The target was an antibiotic biosynthesis monooxygenase from an unclassified Chloroflexota bacterium, possibly a single domain of it. The site spanned a helical stretch, the loop after it and the beginning of a strand.

Target sequence: MITLTAKLTAAEGKADAMQAALVKMIAEVQAKEPGVMQYALHSVEGQPGVFFFYEQYADDAAFAAHRTTDHMKAFGAALGDLMDGRMELTRLNYIDGVKR

Starting nanobody: QVKLEESGGGLVQAGGSLRLSCAASERTVINYNMAWFRQAPGAEREFVAVILWRRGRTYYADSVKGRFTISRDNAKVTVYLQMNNLKREDTAVYFCAVLLFPVSNDDEDYVGYWGQGTQVTVSS

Predicted starting complex, target first:
Amino acid sequence: MITLTAKLTAAEGKADAMQAALVKMIAEVQAKEPGVMQYALHSVEGQPGVFFFYEQYADDAAFAAHRTTDHMKAFGAALGDLMDGRMELTRLNYIDGVKR
Amino acid sequence: QVKLEESGGGLVQAGGSLRLSCAASERTVINYNMAWFRQAPGAEREFVAVILWRRGRTYYADSVKGRFTISRDNAKVTVYLQMNNLKREDTAVYFCAVLLFPVSNDDEDYVGYWGQGTQVTVSS
């Protein structure tokens, strides 16, 4: 299980357009990538235009596949006009958690 | 199919300068970001610099800040790396890359396309 978070900041005036692009990407992942176990988008309280993903991939192969898809390439191209700065990617090591 | 052609490598004395160039074969590259990575003998490949294509913002590895400058020519779809005050530690094969996402952890995970590399050798 590969677990990471991604923080993305919209460029000035681009928050709505960026949210639409992010939601479109989620739909593609849901439809096409059964190896993506979580792909959860959040806004960040108190930080307009800041978006946060919690992501989980079944294995290294699923994570590698996610980065090579046509919808990933299209999403990357769309972000060029929408995103400010760089995406902050953090890898996490699971220790324990509540199951429901 | 994107091709990246690096040029401008060579042998230079410590304290000298070189300018690397990387021309992209397709204008679709302007929708992404361009970066330089390098690999010294026996080491892992490491991030050097990135330019965000649309906004032109630049980021550098700490080891090259103040000495290296990344820039680009949109009309030629070409990125440059101006390397000043070169040190022996800068000896490496330098690779041009297209990043699908500009990630802050300087990871190769989101590189979509690599060049073949150009050798830079800094002698004392």

Effects on binding were inferred from computed structures of the complex, and neither structures nor outcomes were measured. Numbering runs sequentially along each chain, without an antibody scheme.

The nanobody's CDR1 lay against the target helix near K73 and A77, CDR2 met the acidic D81 and D84, and CDR3 ran along R86 to L89 and reached R67. Each design was made from, and compared with, the best so far, called the reference.

The first design was R54->H + N105->H. Binder R54 had touched target G80 and formed a salt bridge with D81, while N105 grazed L89. Taken alone, this variant was predicted to bind less tightly than the reference. It could not be placed reliably. Histidine is shorter than arginine and mostly neutral, so it probably served the acidic site poorly.

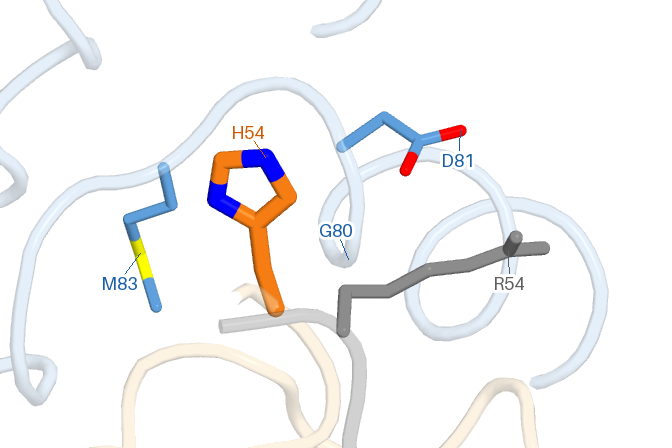
R54->H overlaid on the earlier pose near G80, D81 and M83, with the old side chain gray, the new orange and target residues blue. Dashes in these pictures mark polar contacts in a single prediction; the text goes by what most predictions agree on, which may be fewer bonds.

Next came Y32->D + L100->S + F101->P. Binder Y32 had hydrogen-bonded to the backbone of target K73, L100 touched K73, and F101 lay among M72, F75, G76, L79 and M87. Predicted affinity decreased sharply, and no dependable pose emerged. Stripping so much nonpolar surface from the helix face was the likely cost.

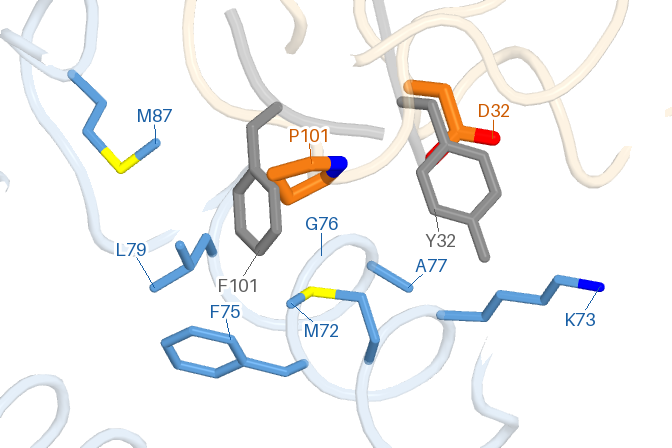
F101->P and Y32->D overlaid on the earlier pose near target K73, F75 and M87.

In S104->G + N105->Y + D107->Q, the main contact belonged to binder S104, which paired backbone to backbone with target M87. N105 brushed L89, and D107 had no steady partner. Modelled binding dropped steeply, leaving the pose uncertain. Glycine may have made the pairing segment too flexible.

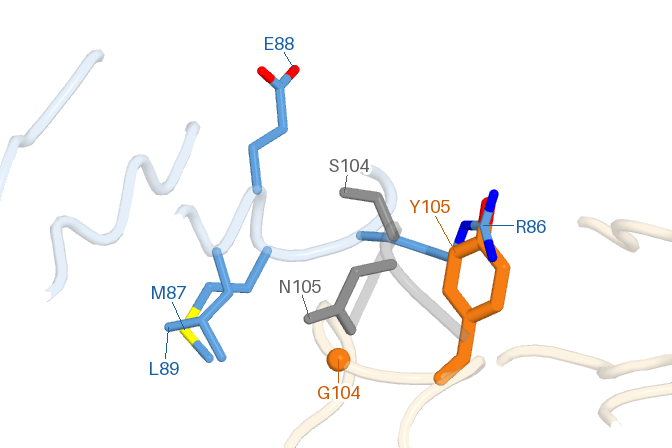
S104->G and N105->Y overlaid on the earlier pose along target R86 to L89.

In I30->S + W53->R + D109->M, only binder D109 had held steady contacts, including salt bridges with target R67 and R91. The design was predicted to outperform the reference and replaced it. M109 lay against target F63, R67 and L89, and R53 took over the D81 salt bridge as R54 shifted toward A11. S30 stayed clear. Either the nonpolar contact or the relocated charge could have helped.

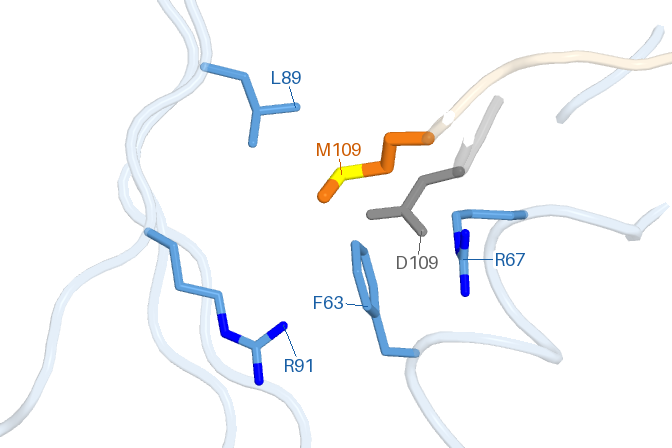
D109->M beside target F63, R67, L89 and R91.

Y59->L + F101->T + N105->G altered the binder's contacts with target R86, the hydrophobic patch around F75, and the L89 backbone, respectively. This variant was expected to bind far less tightly than the reference. Its placement was unreliable, but threonine was plausibly too small and polar for the patch.

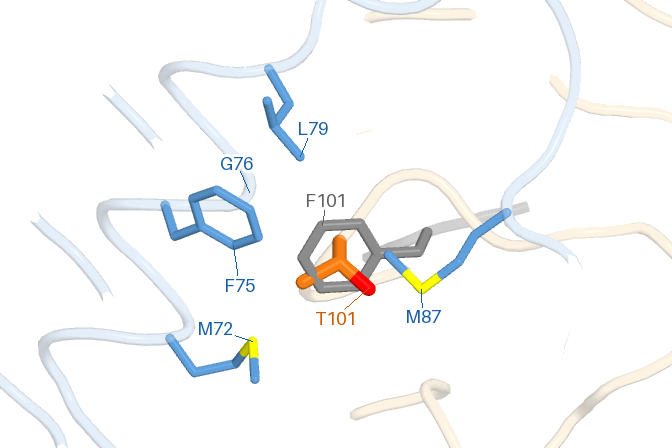
F101->T near target M72, F75, L79 and M87.

Before R57->P + Y59->S + S104->A, binder R57 had a salt bridge with target D84, Y59 rested on R86, and the S104 side chain hydrogen-bonded to the M87 backbone. Computed affinity decreased greatly. P57 lost its partner, S59 scarcely reached R86, and A104 kept only the backbone pairing. These losses along the target loop probably added up.

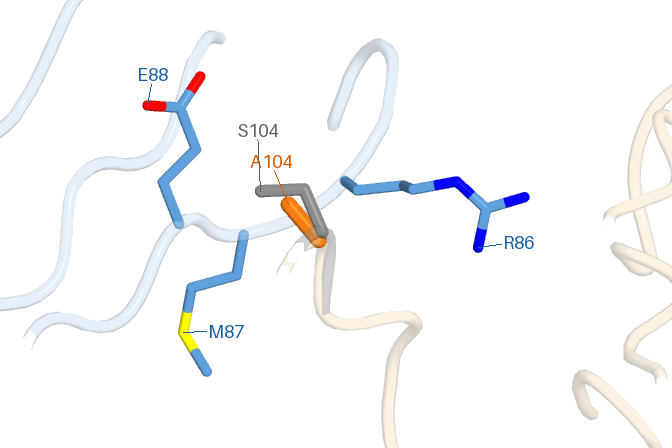
S104->A beside target R86, M87 and E88.

In P102->V + G112->A, binder P102 had touched target M83 and R86 and paired with the M87 backbone, while G112 had no regular contact. Predicted binding rose, and this became the reference. V102 kept R86 and the pairing, A112 stayed clear, and binder L100 gained target M72. Valine favors extended backbones, which may have suited the pairing, though alanine could also have steadied CDR3.

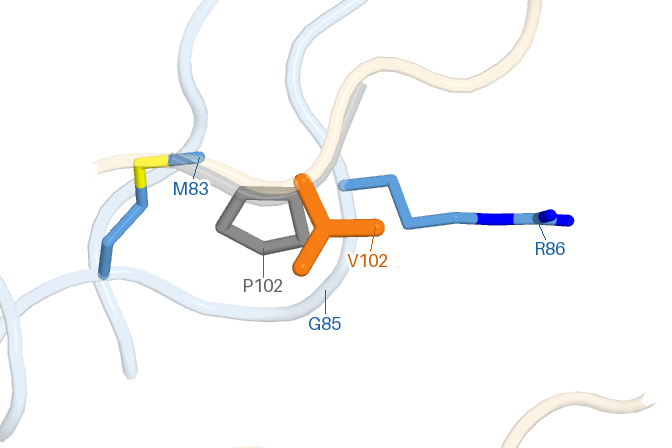
P102->V beside target M83, G85 and R86.

R54->G + Y59->F + S104->V changed the binder arginine that touched target A11 and hydrogen-bonded to the D81 backbone, along with both flanking contacts to R86. The design was predicted to underperform the reference by a wide margin. F59 and V104 still met R86, but G54 hardly reached D81, and binder Y32 left the helix. Losing the arginine may have loosened that side of the interface.

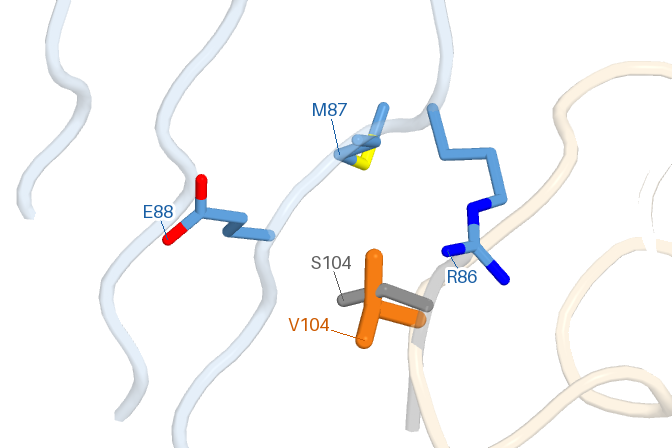
S104->V next to target R86, M87 and E88.

Y59->S + S104->E again replaced binder residues resting on target R86. This variant was predicted to bind much more weakly than the reference. S59 hydrogen-bonded to R86, but E104 made only glancing contact and lost the M87 pairing. Glutamate was perhaps too long here, or repelled by target E88.

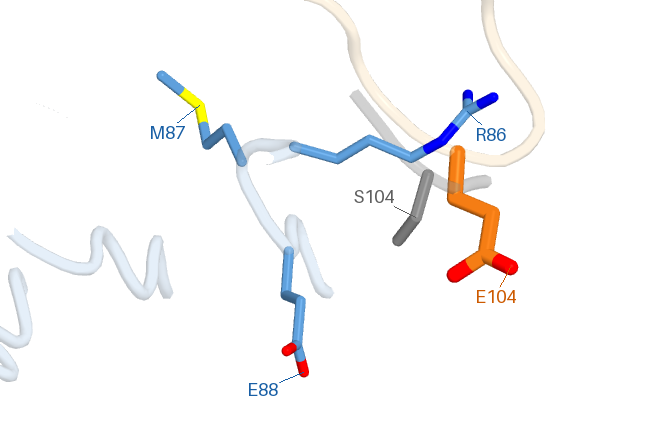
S104->E near target R86, M87 and E88.

Y32->S + R54->K exchanged the binder's ring on the target helix and its arginine at A11 and D81. Predicted affinity decreased markedly. S32 made no lasting contact, and K54 touched D81 without the backbone hydrogen bond. Serine seemed too short, and lysine's charge did not reproduce arginine's contacts.

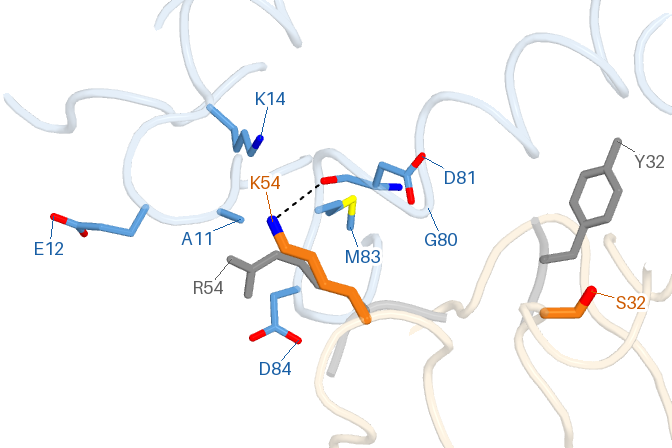
R54->K and Y32->S, with target residues including A11, D81 and D84.

Before V102->Q + Y110->Q, binder V102 had lain against target R86, and Y110 against R67, M72 and M87. Modelled binding dropped heavily, with no trustworthy pose. Glutamine probably could not cover the methionines as an aromatic ring had.

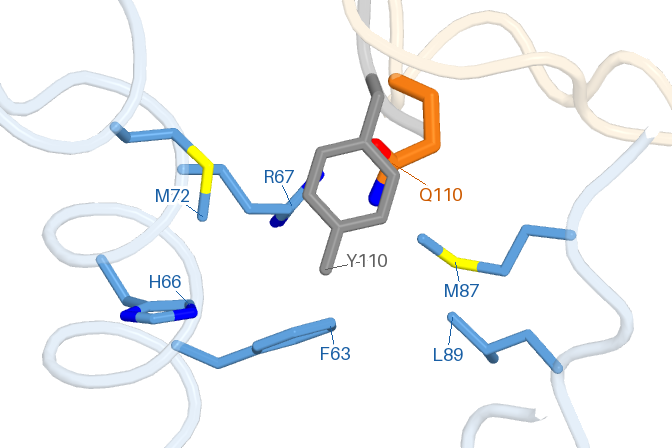
Y110->Q overlaid on the earlier pose near target R67, M72 and M87.

F101->L + V103->T + S104->T changed the binder's ring in the hydrophobic patch and the residues touching target M87 and R86. The design was predicted to outperform the reference and took its place. L101 retained only M87, T103 met L89, and T104 added E88 while keeping the pairing. Binder D106 formed a salt bridge with R86. Threonines suit extended chains and may have offset the smaller contact at 101, but no substitution was tested alone.

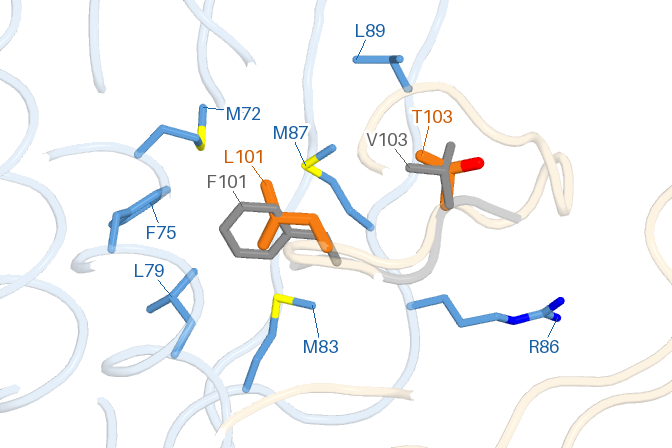
F101->L and V103->T near target F75, M87 and L89.

In N31->T + R54->V, binder N31 had touched target A77, and R54 still held A11 and D81. This variant was expected to bind far less tightly than the reference. T31 kept A77, but V54 only rested against D81, and binder Y32 lost K73 and G76. Arginine's reach and hydrogen bonding were probably missed.

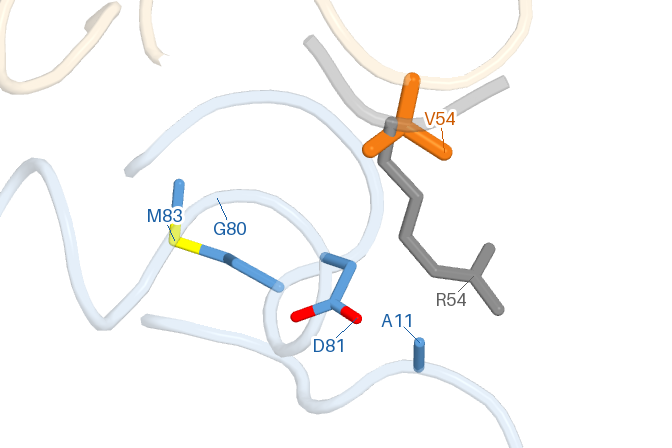
R54->V near target A11, G80 and D81.

Before L100->P + M109->H, binder L100 had covered target M72 and K73, and M109 met F63 and R67. Computed affinity decreased substantially. P100 only skimmed the helix, and H109 kept R67 but lost F63. Both losses suggested a need for nonpolar reach.

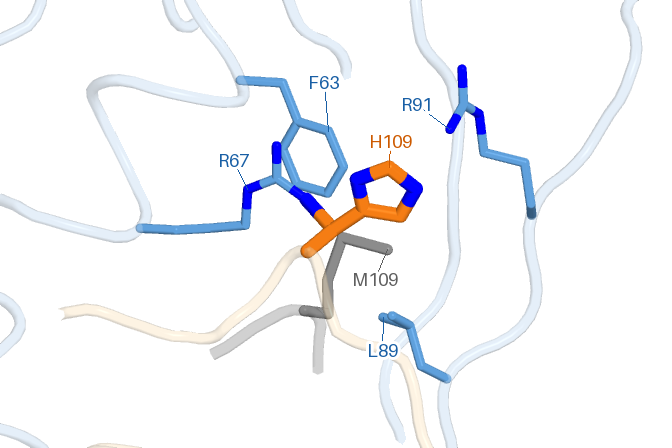
M109->H near target F63, R67 and L89.

Y59->R + V102->W replaced binder residues that both touched target R86. Predicted binding dropped. W102 kept the pairing and added G85, but R59 brought positive charge close to R86, and binder R57 lost its salt bridge with target D84. Repulsion or crowding could have been responsible.

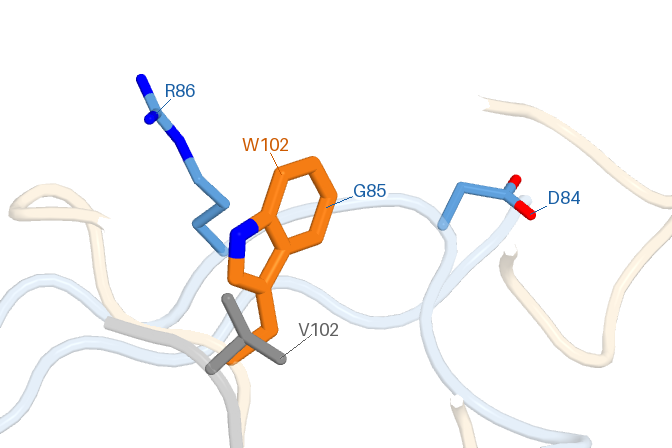
V102->W beside target D84, G85 and R86.

In T104->S + M109->Y + A112->D, binder T104 had touched target R86 and E88, M109 had touched F63 and R67, and A112 had no steady partner. The design was predicted to underperform the reference. Y109 added L89 and D112 formed a salt bridge with K73, but S104 lost E88, and binder N31 and Y32 lost helix contacts. The new salt bridge may have competed with Y32 for K73.

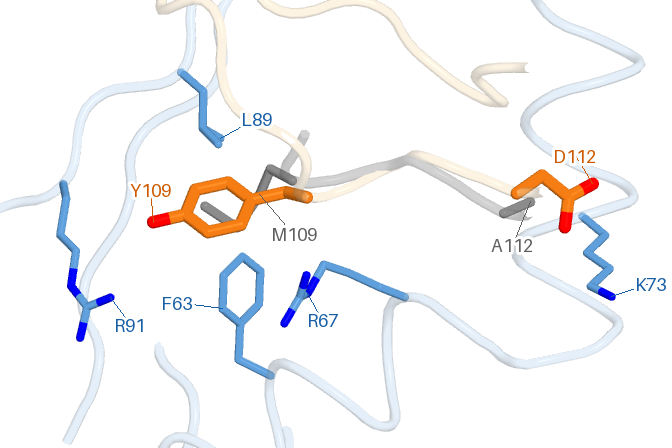
M109->Y and A112->D near target F63, R67 and K73.

R53->D + R54->I + N105->Q changed both binder arginines at target D81 and the asparagine bonded to the L89 backbone. This variant was predicted to bind much less tightly than the reference. Q105 kept its hydrogen bond, but I54 lost the one to D81, and D53 put negative charge beside that aspartate. Trading attraction for repulsion was the likeliest cause.

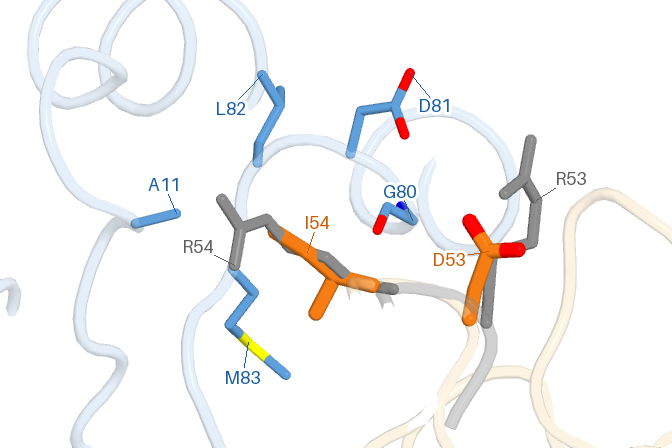
R54->I and R53->D near target A11, G80 and D81.

The best design overall therefore combined I30->S + W53->R + F101->L + P102->V + V103->T + S104->T + D109->M + G112->A. It was predicted to bind far better than the starting nanobody, with a confidently modelled interface.

Final nanobody: QVKLEESGGGLVQAGGSLRLSCAASERTVSNYNMAWFRQAPGAEREFVAVILRRRGRTYYADSVKGRFTISRDNAKVTVYLQMNNLKREDTAVYFCAVLLLVTTNDDEMYVAYWGQGTQVTVSS

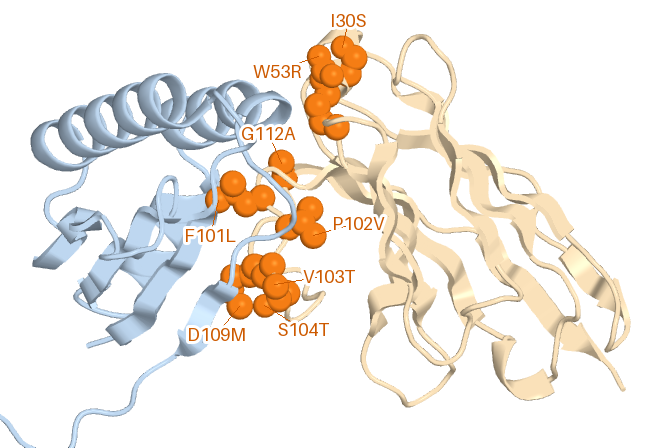
The final complex, with the target pale blue, the binder pale orange and side chains that differ from the start as orange spheres.

Because substitutions always came in groups, the preferences at each position remained inferences. The predictions favored a CDR3 whose backbone paired with target M87 through binder positions 102 and 104, with compact, branched side chains there: valine at 102 and threonine at 103 and 104. Around this, they favored leucines at 100 and 101, methionine at 109 and tyrosine at 110 against the nonpolar surface of target F63, M72 and M87. Elsewhere they favored binder arginines at 53, 54 and 57 facing target D81 and D84, Y32 on the helix, and Y59 against R86.

Every design that replaced binder Y32, R54 or Y59 was predicted to bind less well. The predictions also argued against small or polar residues at the hydrophobic patch, glycine or glutamate at binder 104, negative charge beside target D81, and positive charge beside target R86.